# Editing a minibinder against lipid-A-disaccharide synthase

The starting design is a 65-residue, three-helix minibinder that rests mainly its first and third helices against lipid-A-disaccharide synthase from Spartobacteria. All structures and outcomes here are computed predictions, not lab measurements.

Target sequence (possibly one domain of the enzyme): MTIYFVAGEVSADNHGAALMRSLRELDGELHFVGRGGPQMKEAAGEQFKNWISEAAVLGLWEVLRKYGYFREQFHEAVQEIRESKPDAVVLIDYPGFNLRLARALRTQARQQKVIYYISPQVWAWNRGRIKRMAHFIDLVLCIFPFEVDLYNQAGLRALFVGHSMIERLQGGKSIRSAIQI

Starting design: SAAAAEAARRRERYLTSVLRRHEKGDPDVPDSEAVRVIEDYLEKDPDAPPGIRRELRELIDFLQQ

In silico complex, binder last:
């Protein structure tokens, strides 16, 4: 009889290995195949794949590839803005990229108007963090009214423009007006 | 040294978790915390693949701009 196992984490590897040993005490003719960790591989034999270490390495590599692409796109955006010399830069959501981009643009000699549309989710609102954003961002266009007061009280100009779903009625006009400042 | 290999895998999973949280914008993982965790990993895991080590150093450089 053949039993196929799949264990994806260290705790499951330990439990799986213990189960394999108990099953063999009951029936010594069992064949164990599949994937797990080093403990299950030791119990099952050479045909059993220890993938937990490989899966962890692949996970780290995957994250680092995302950072590599992110970094490449970031440098290209900075270069394009420097070359095209826009009068305004509109950053739409995506705070991990866009807040860094805003900071990088502020350190250059040319100072464009930087407008943030669809602000980051307003977190536990560290006023110091909002004040730091004010050094890089000239205007925030908010989709929730309560966000406007939070930004303005911290010294970062903000306007309510509504949800993207109502863009035809309010948001489009507000965005156009804000870009002209 | 099965114990050493397991400890290395735990450090690698921890680093991966921290970097995923940082990439998603978790406010508890600012750039300085991500850098600190990367530097600790590089110090404690000299046998990590050279490509991984190189990418981690490039990420530190990027985060410290």
């Amino acid at each position: 009889m053949t039993i196929y196992f799949v264990a994806g984490e260290v705790s499951a590897d330990n439990h799986g290995a213990a189960l394999m040993r108990s099953l063999r005490e009951l029936d010594g003719e069992l064949h164990f195949v599949g994937r797990g960790g080093p403990q299950m591989k030791e119990a099952a034999g050479e045909q059993f794949k220890n993938w937990i270490s490989e899966a962890a390495v692949l996970g780290l590599w995957e994250v680092l590839r995302k950072y590599g692409y992110f970094r490449e796109q970031f440098h290209e955006a900075v270069q394009e803005i420097r070359e095209s010399k826009p009068d305004a830069v509109v950053l739409i959501d995506y705070p991990g990229f866009n807040l860094r981009l805003a900071r990088a643009l502020r350190t250059q000699a040319r100072q464009q108007k930087v407008i943030y549309y669809i602000s980051p989710q307003v977190w536990a609102w560290n006023r110091g963090r909002i004040k730091r954003m004010a050094h890089f961002i000239d205007l925030v266009l908010c989709i929730f009214p309560f966000e406007v007061d939070l930004y303005n009280q911290a010294g970062l100009r903000a306007l309510f423009v509504g949800h993207s779903m109502i863009e035809r009625l309010q948001g489009g006009k507000s965005i156009r007006s804000a870009i002209q400042i | 040294s099965a114990a050493a290999a397991e400890a290395a895998r735990r450090r690698e999973r921890y680093l991966t978790s921290v970097l995923r949280r940082h990439e998603k914008g978790d406010p508890d993982v600012p750039d300085s915390e991500a850098v600190r965790v990367i530097e600790d990993y590089l110090e404690k895991d000299p046998d990590a693949p050279p490509g991984i080590r190189r990418e981690l150093r490039e990420l530190i450089d990027f985060l410290q701009q």

Binder Leu15, Leu19, Ile52, Leu56 and Leu59 cover a hydrophobic patch formed by target Leu60, Trp61, Val63, Leu64 and Tyr67. Binder Phe62 lies against a neighboring cluster around target Phe70, while salt bridges reach target Glu62, Arg71 and Arg100. Each trial edits the working design, the best binder so far, and is compared with it.

## Trial 1: His22Ser

Problem: Is His22Ser likely to reinforce the interaction?

Solution: Yes, it is likely reinforced, and the edit is kept. In helix 1, histidine packs against target Tyr67 and hydrogen-bonds to it. Serine retains the bond with less bulk. Binder Leu19 loses Tyr67, but binder Lys24 gains a backbone hydrogen bond with target Gly96, suggesting that the helix end settles differently.

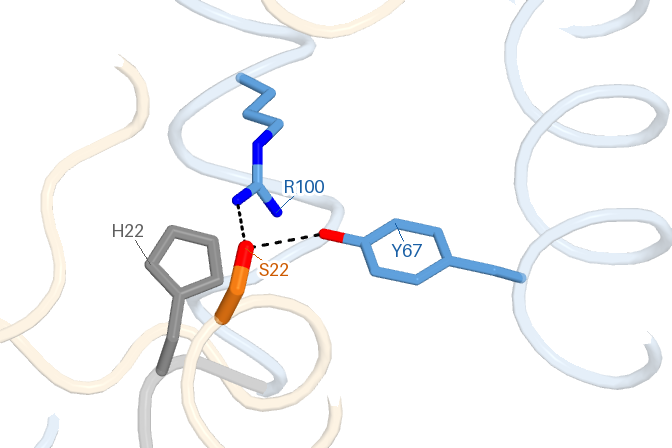
His22Ser beside target Tyr67 and Arg100, with the old side chain gray, the new one orange and target residues blue. Here and below, any dashes link polar atoms that lie close in one sampled model; the text counts only contacts that most of the models share.

## Trial 2: Arg20Ile

Problem: How does the Arg20Ile variant bind compared with the working design?

Solution: It is predicted to bind about as well, and is not kept. Isoleucine preserves this helix 1 position's contact with target Val63 and adds Val57. Packing lost elsewhere, against target Lys66 and Val122, may offset the addition.

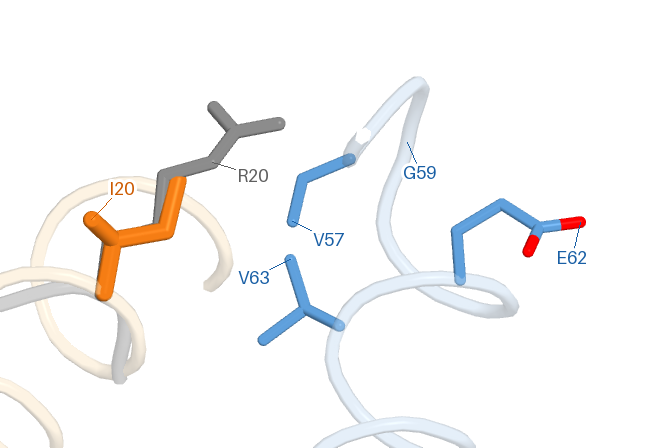
Arg20Ile with target Val57, Gly59, Glu62 and Val63.

## Trial 3: Glu23Asp

Problem: Is binding lost with Glu23Asp?

Solution: Yes, predicted binding declines. Near the end of helix 1, glutamate lies against target Lys66, Tyr67, Phe70 and Tyr94, forming a salt bridge to Lys66 and a hydrogen bond to Tyr94. Aspartate, one carbon shorter, keeps the bridge but loses Phe70 and Tyr94. Charge alone seems insufficient here.

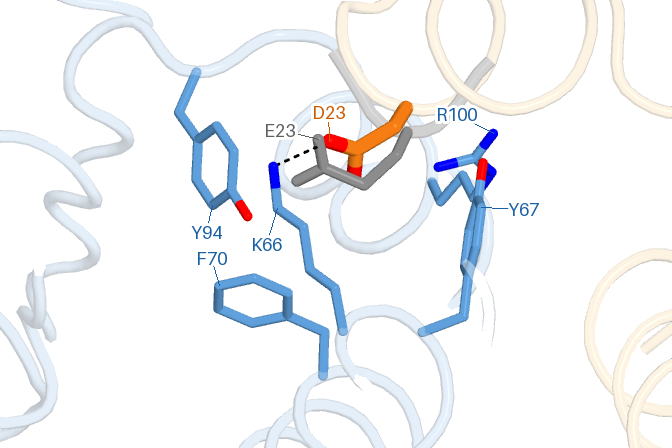
Glu23Asp among target Lys66, Tyr67, Phe70 and Tyr94.

## Trial 4: Glu23Lys/Leu59Phe

Problem: If the Glu23Lys/Leu59Phe variant were made, would it lose grip?

Solution: Yes, its grip is expected to loosen. Lysine still touches target Tyr67 and Phe70 but gives up Lys66 and Tyr94. On helix 3, phenylalanine keeps leucine's contact with target Tyr67 and adds Leu64. A positive charge near target Lys66 may be unwelcome, but the two edits' effects cannot be separated.

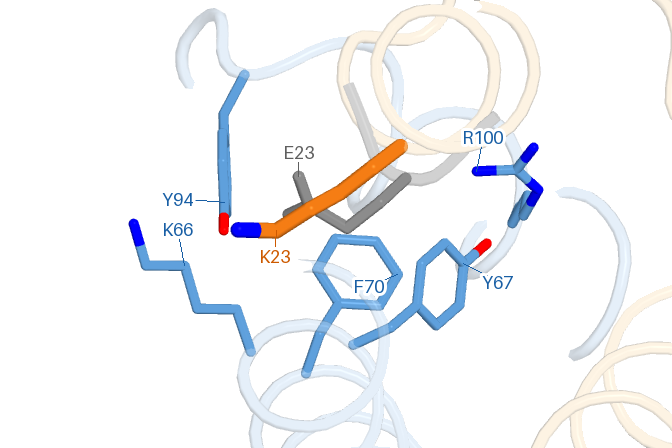
Glu23Lys among target Lys66, Tyr67, Phe70 and Tyr94.

## Trial 5: Glu23Pro

Problem: Is Glu23Pro likely to strengthen the interaction?

Solution: No, it is likely undermined severely. No reliable bound arrangement emerges, so there are no new contacts to compare with glutamate's. Proline lacks an amide hydrogen and restricts the backbone, which may distort this end of helix 1.

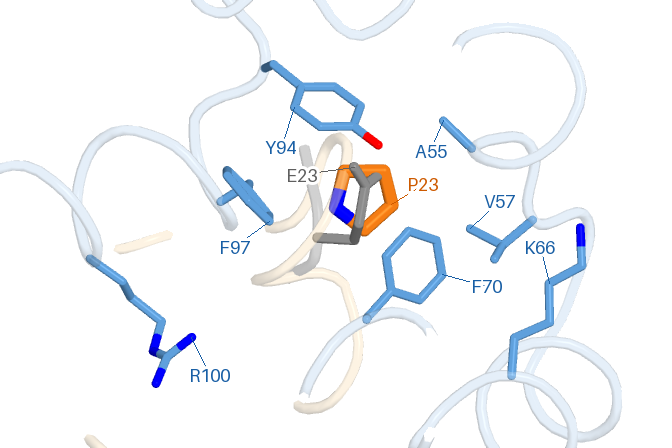
Glu23Pro with target residues including Lys66, Phe70, Tyr94 and Phe97.

## Trial 6: Arg20Tyr/Asp28Leu

Problem: How does Arg20Tyr/Asp28Leu compare with the working design?

Solution: It is predicted to bind far more weakly. Tyrosine only grazes target Val63, where arginine packs. In the loop after helix 1, leucine gives up aspartate's salt bridge to target Arg129 and finds no lasting partner. Nearby binder backbone hydrogen bonds to target Gly96 and Arg129 also vanish. The loop may have lost its anchor, though either edit could be responsible.

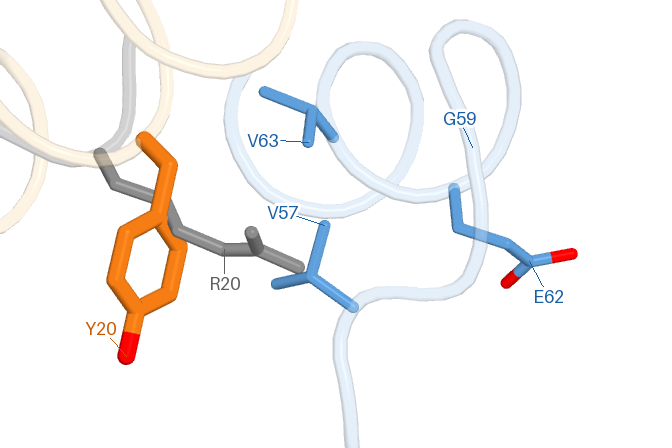
Arg20Tyr with target Val57, Gly59, Glu62 and Val63.

## Trial 7: Glu23Met

Problem: Does Glu23Met cost any binding?

Solution: No, predicted binding improves, and the edit joins His22Ser in the working design. Methionine gives up glutamate's salt bridge to target Lys66 and hydrogen bond to Tyr94, yet still packs against Lys66, Tyr67 and Phe70. Binder Phe62 gains contact with target Tyr67, and binder Lys24 no longer sits near the like charge of target Lys66. A long, flexible, nonpolar side chain seems to suit this aromatic site.

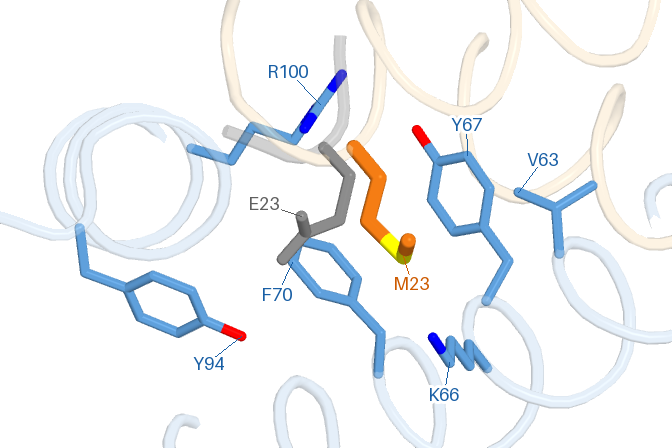
Glu23Met among target Lys66, Tyr67, Phe70 and Tyr94.

## Trial 8: Phe62Gln

Problem: Would a Phe62Gln variant lose its grip on the target?

Solution: Yes, its modelled grip loosens greatly. The phenylalanine on helix 3 nestles among target Tyr67, Phe70, Arg71, Phe74, His75 and Arg100. Glutamine reaches only Arg71, and salt bridges elsewhere to target Arg71 and Arg103 break. Its new hydrogen bond to Arg71 apparently cannot replace the ring's broad packing.

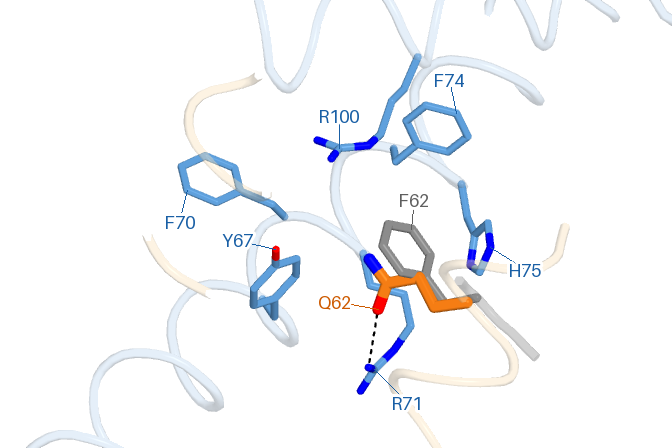
Phe62Gln among target Tyr67, Phe70, Arg71, Phe74, His75 and Arg100.

## Trial 9: Arg13Trp

Problem: Is the interaction likely to be reinforced by Arg13Trp?

Solution: No, it is likely left about as it is, and the working design stands. Neither arginine nor tryptophan makes a consistent target contact from this spot on helix 1, so the large ring presumably has nothing to bury itself against.

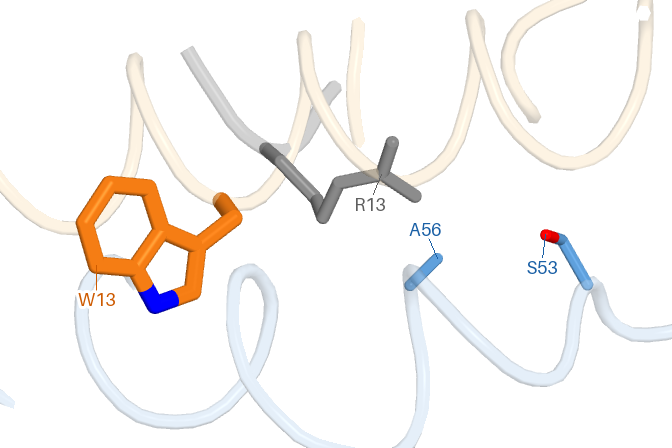
Arg13Trp with target Ser53 and Ala56.

## Trial 10: Leu19Phe

Problem: How well does Leu19Phe bind relative to the working design?

Solution: It is predicted to bind more weakly. Leucine on helix 1 touches target Val63, while phenylalanine also reaches Leu60, Leu64 and Tyr67. However, binder Arg20 loses target Val63, and binder Leu56 loses target Leu64. The larger ring may win its contacts by crowding out its neighbors.

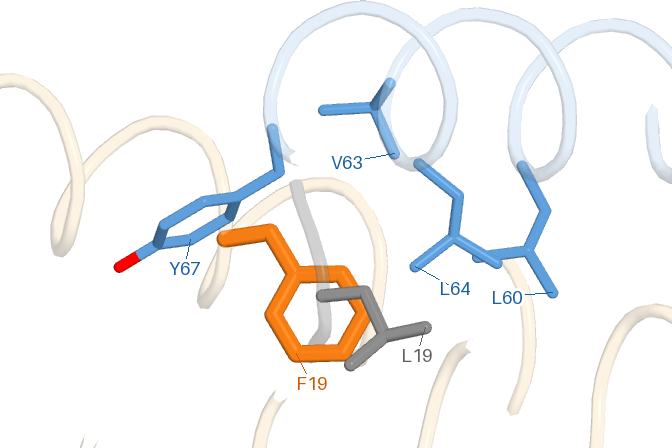
Leu19Phe against target Leu60, Val63, Leu64 and Tyr67.

## Trial 11: Ser22Ala

Problem: Is binding lost with Ser22Ala?

Solution: Yes, computed binding declines. In the current working design, serine hydrogen-bonds to target Tyr67 and Arg100 and rests against Tyr67. Alanine retains only a backbone hydrogen bond to Arg100, and binder Phe62 also loses Tyr67. Removing the hydroxyl seems costly when no packing replaces it.

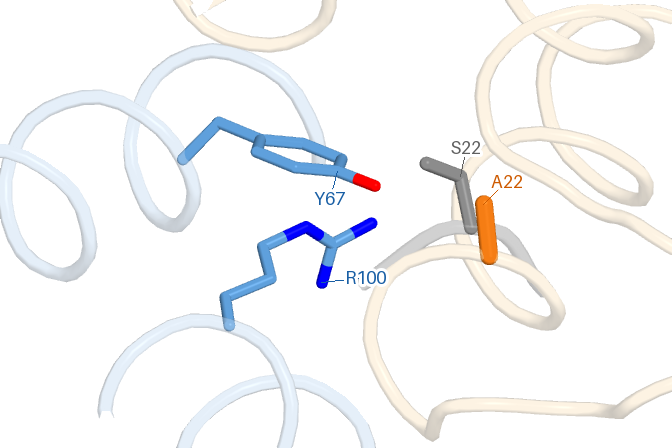
Ser22Ala beside target Tyr67 and Arg100.

## Trial 12: Glu55Asp

Problem: If made, would the Glu55Asp variant lose grip?

Solution: No, its predicted grip stays about the same, and glutamate remains. The shorter side chain on helix 3 still touches target Leu64 but drops the salt bridge to Arg71. That bridge may be dispensable because binder Glu58 also pairs with this arginine.

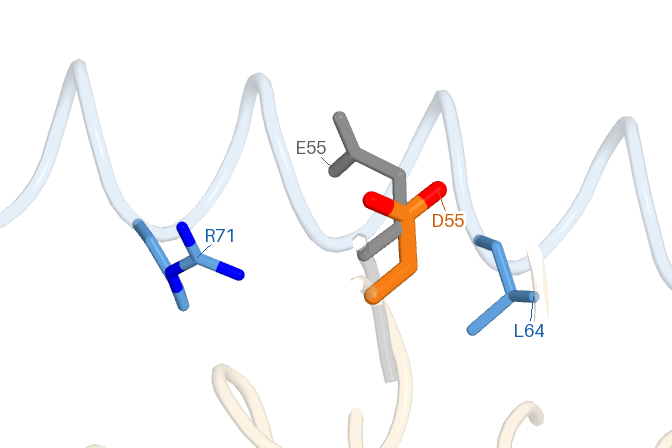
Glu55Asp with target Leu64 and Arg71.

## Trial 13: Thr16Asn

Problem: Is Thr16Asn likely to reinforce the interaction?

Solution: No, it likely changes little, so threonine stays. From the middle of helix 1, threonine packs against target Gly59, Leu60 and Val63. Asparagine keeps Val63 and hydrogen-bonds to the Gly59 backbone, while the binder's loop loses contact with target Trp123 and its salt bridge to Arg129. The gains and losses may roughly cancel.

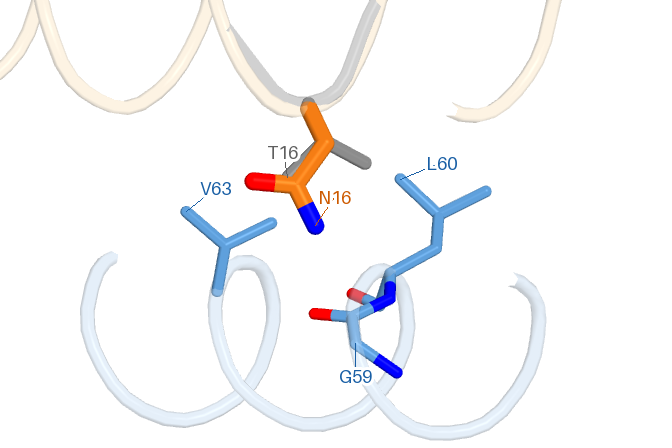
Thr16Asn with target Gly59, Leu60 and Val63, the old binder overlaid on the new pose.

## Trial 14: Glu55Asn

Problem: How does the Glu55Asn variant bind compared with the working design?

Solution: It is expected to bind much the same, and is not kept. Neutral asparagine preserves contact with target Leu64 but cannot form the salt bridge to Arg71. Together with Glu55Asp, this suggests that neither glutamate's length nor its charge is essential here.

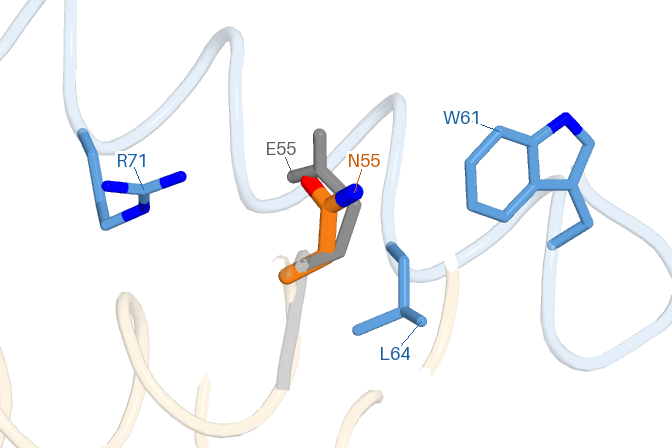
Glu55Asn with target Trp61, Leu64 and Arg71.

## Trial 15: Arg9Thr/Arg13Trp

Problem: Does binding suffer with Arg9Thr/Arg13Trp?

Solution: No, predicted binding improves, and both edits are carried forward. Neither arginine holds a lasting target contact. Binder Thr9 now packs against target Ile52 and Ser53 and hydrogen-bonds to Ser53, while binder Trp13 remains unengaged. At the start of helix 1, binder Ala2 and Ala5 meet target Pro38, and Ala2 also reaches target Glu42.

Because Arg13Trp alone changes little, threonine is the likelier cause, perhaps because a short polar side chain lets the helix lie closer. It is not tested alone, so a joint effect remains possible.

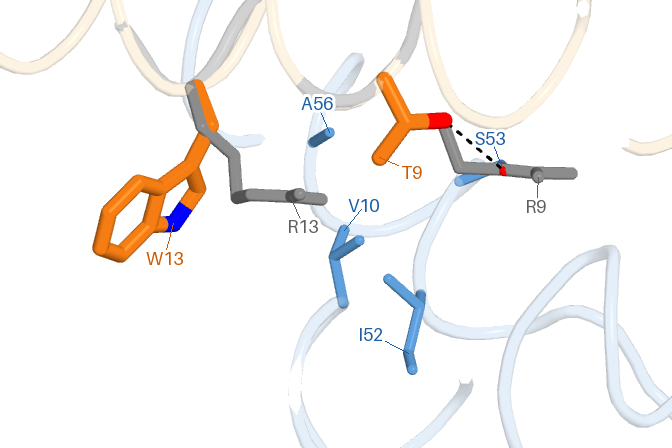
Arg9Thr/Arg13Trp with target Val10, Ile52, Ser53 and Ala56, the old binder overlaid on the new pose.

## Trial 16: Pro27Ala

Problem: Would Pro27Ala loosen the binder's grip?

Solution: No, the modelled grip is about the same, and proline stays. This loop residue rests against target Trp123 and Arg129, whereas alanine merely brushes Arg129. The proline's packing therefore seems to contribute little.

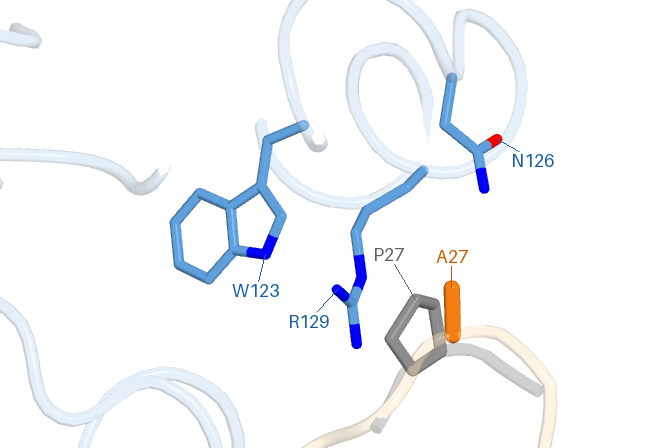
Pro27Ala with target Trp123, Asn126 and Arg129.

## Trial 17: Ala2Asp

Problem: Is the interaction likely to be strengthened by Ala2Asp?

Solution: No, it is likely undermined. At the tip of helix 1, alanine fits against target Pro38, Gln39 and Glu42. Aspartate touches only Glu42, bringing two negative charges together. Repulsion and lost packing plausibly explain the decline.

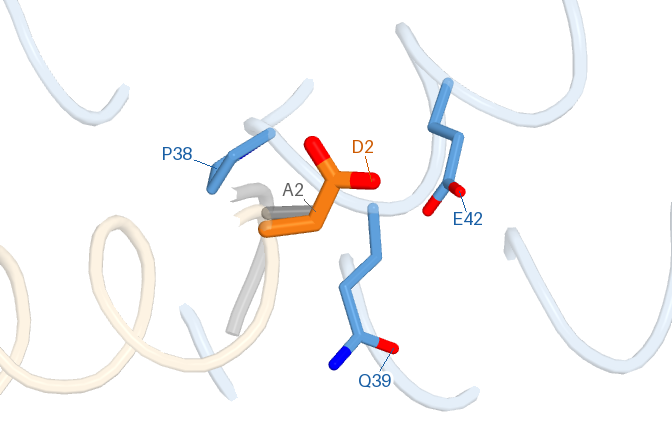
Ala2Asp beside target Pro38, Gln39 and Glu42.

## Trial 18: Ser22Leu

Problem: How does Ser22Leu bind relative to the working design?

Solution: It is predicted to bind about equally well, so serine stays. Leucine loses serine's hydrogen bonds to target Tyr67 and Arg100 but, unlike alanine, still packs against Tyr67. Binder Tyr41 also gains contact with target Leu60. Nonpolar packing may make up for the missing bonds.

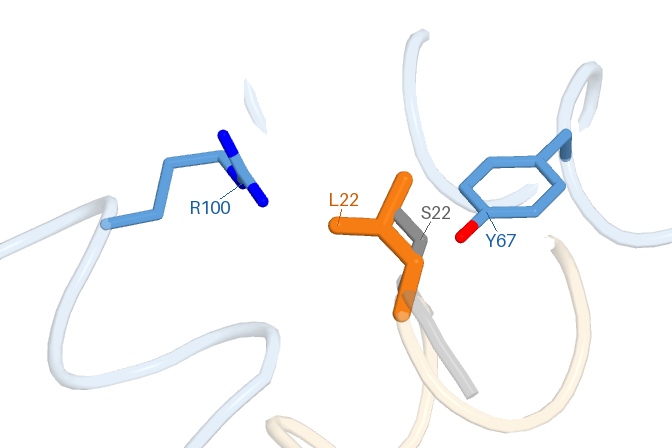
Ser22Leu beside target Tyr67 and Arg100.

## The design with Arg9Thr/Arg13Trp/His22Ser/Glu23Met

The best design overall carries these four edits. It is predicted to bind far better than the starting design, with a confidently modelled interface.

Final sequence: SAAAAEAATRREWYLTSVLRRSMKGDPDVPDSEAVRVIEDYLEKDPDAPPGIRRELRELIDFLQQ

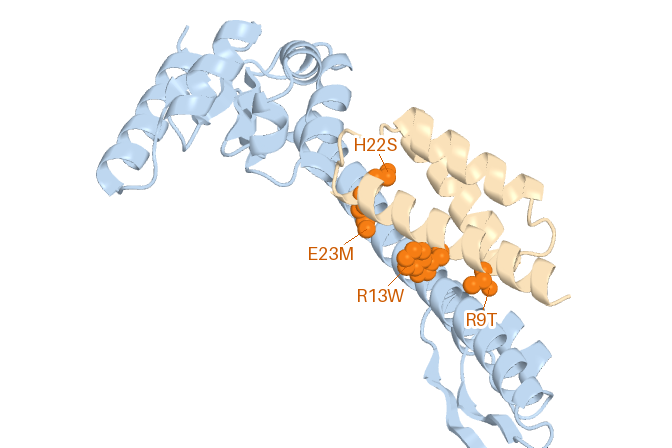
The whole final complex, with the target pale blue, the binder pale orange and side chains that differ from the start as orange spheres.

## What this target wants from a binder

The predictions favor nonpolar packing around target Tyr67 and Phe70, supplied by an aromatic ring at binder position 62 and a long, uncharged methionine at 23. Over the adjoining hydrophobic patch, leucine suits binder position 19 better than phenylalanine. Binder Leu15, Ile52, Leu56 and Leu59 also cover that patch, though none is tested alone.

At binder position 22, serine's hydrogen bonds and leucine's packing serve about equally. Alanine offers too little, and histidine trails serine despite touching target Tyr67, perhaps because of its shape. Earlier in helix 1, the predictions favor small residues: alanine at 2 and threonine at 9, the latter tested only alongside binder Trp13.

Binder positions 13, 16, 20, 27 and 55 tolerate the single edits tried, without predicted gain. The changes to avoid are aspartate or proline at 23, glutamine at 62, a negative charge at 2 beside target Glu42, and the pairs Glu23Lys/Leu59Phe and Arg20Tyr/Asp28Leu.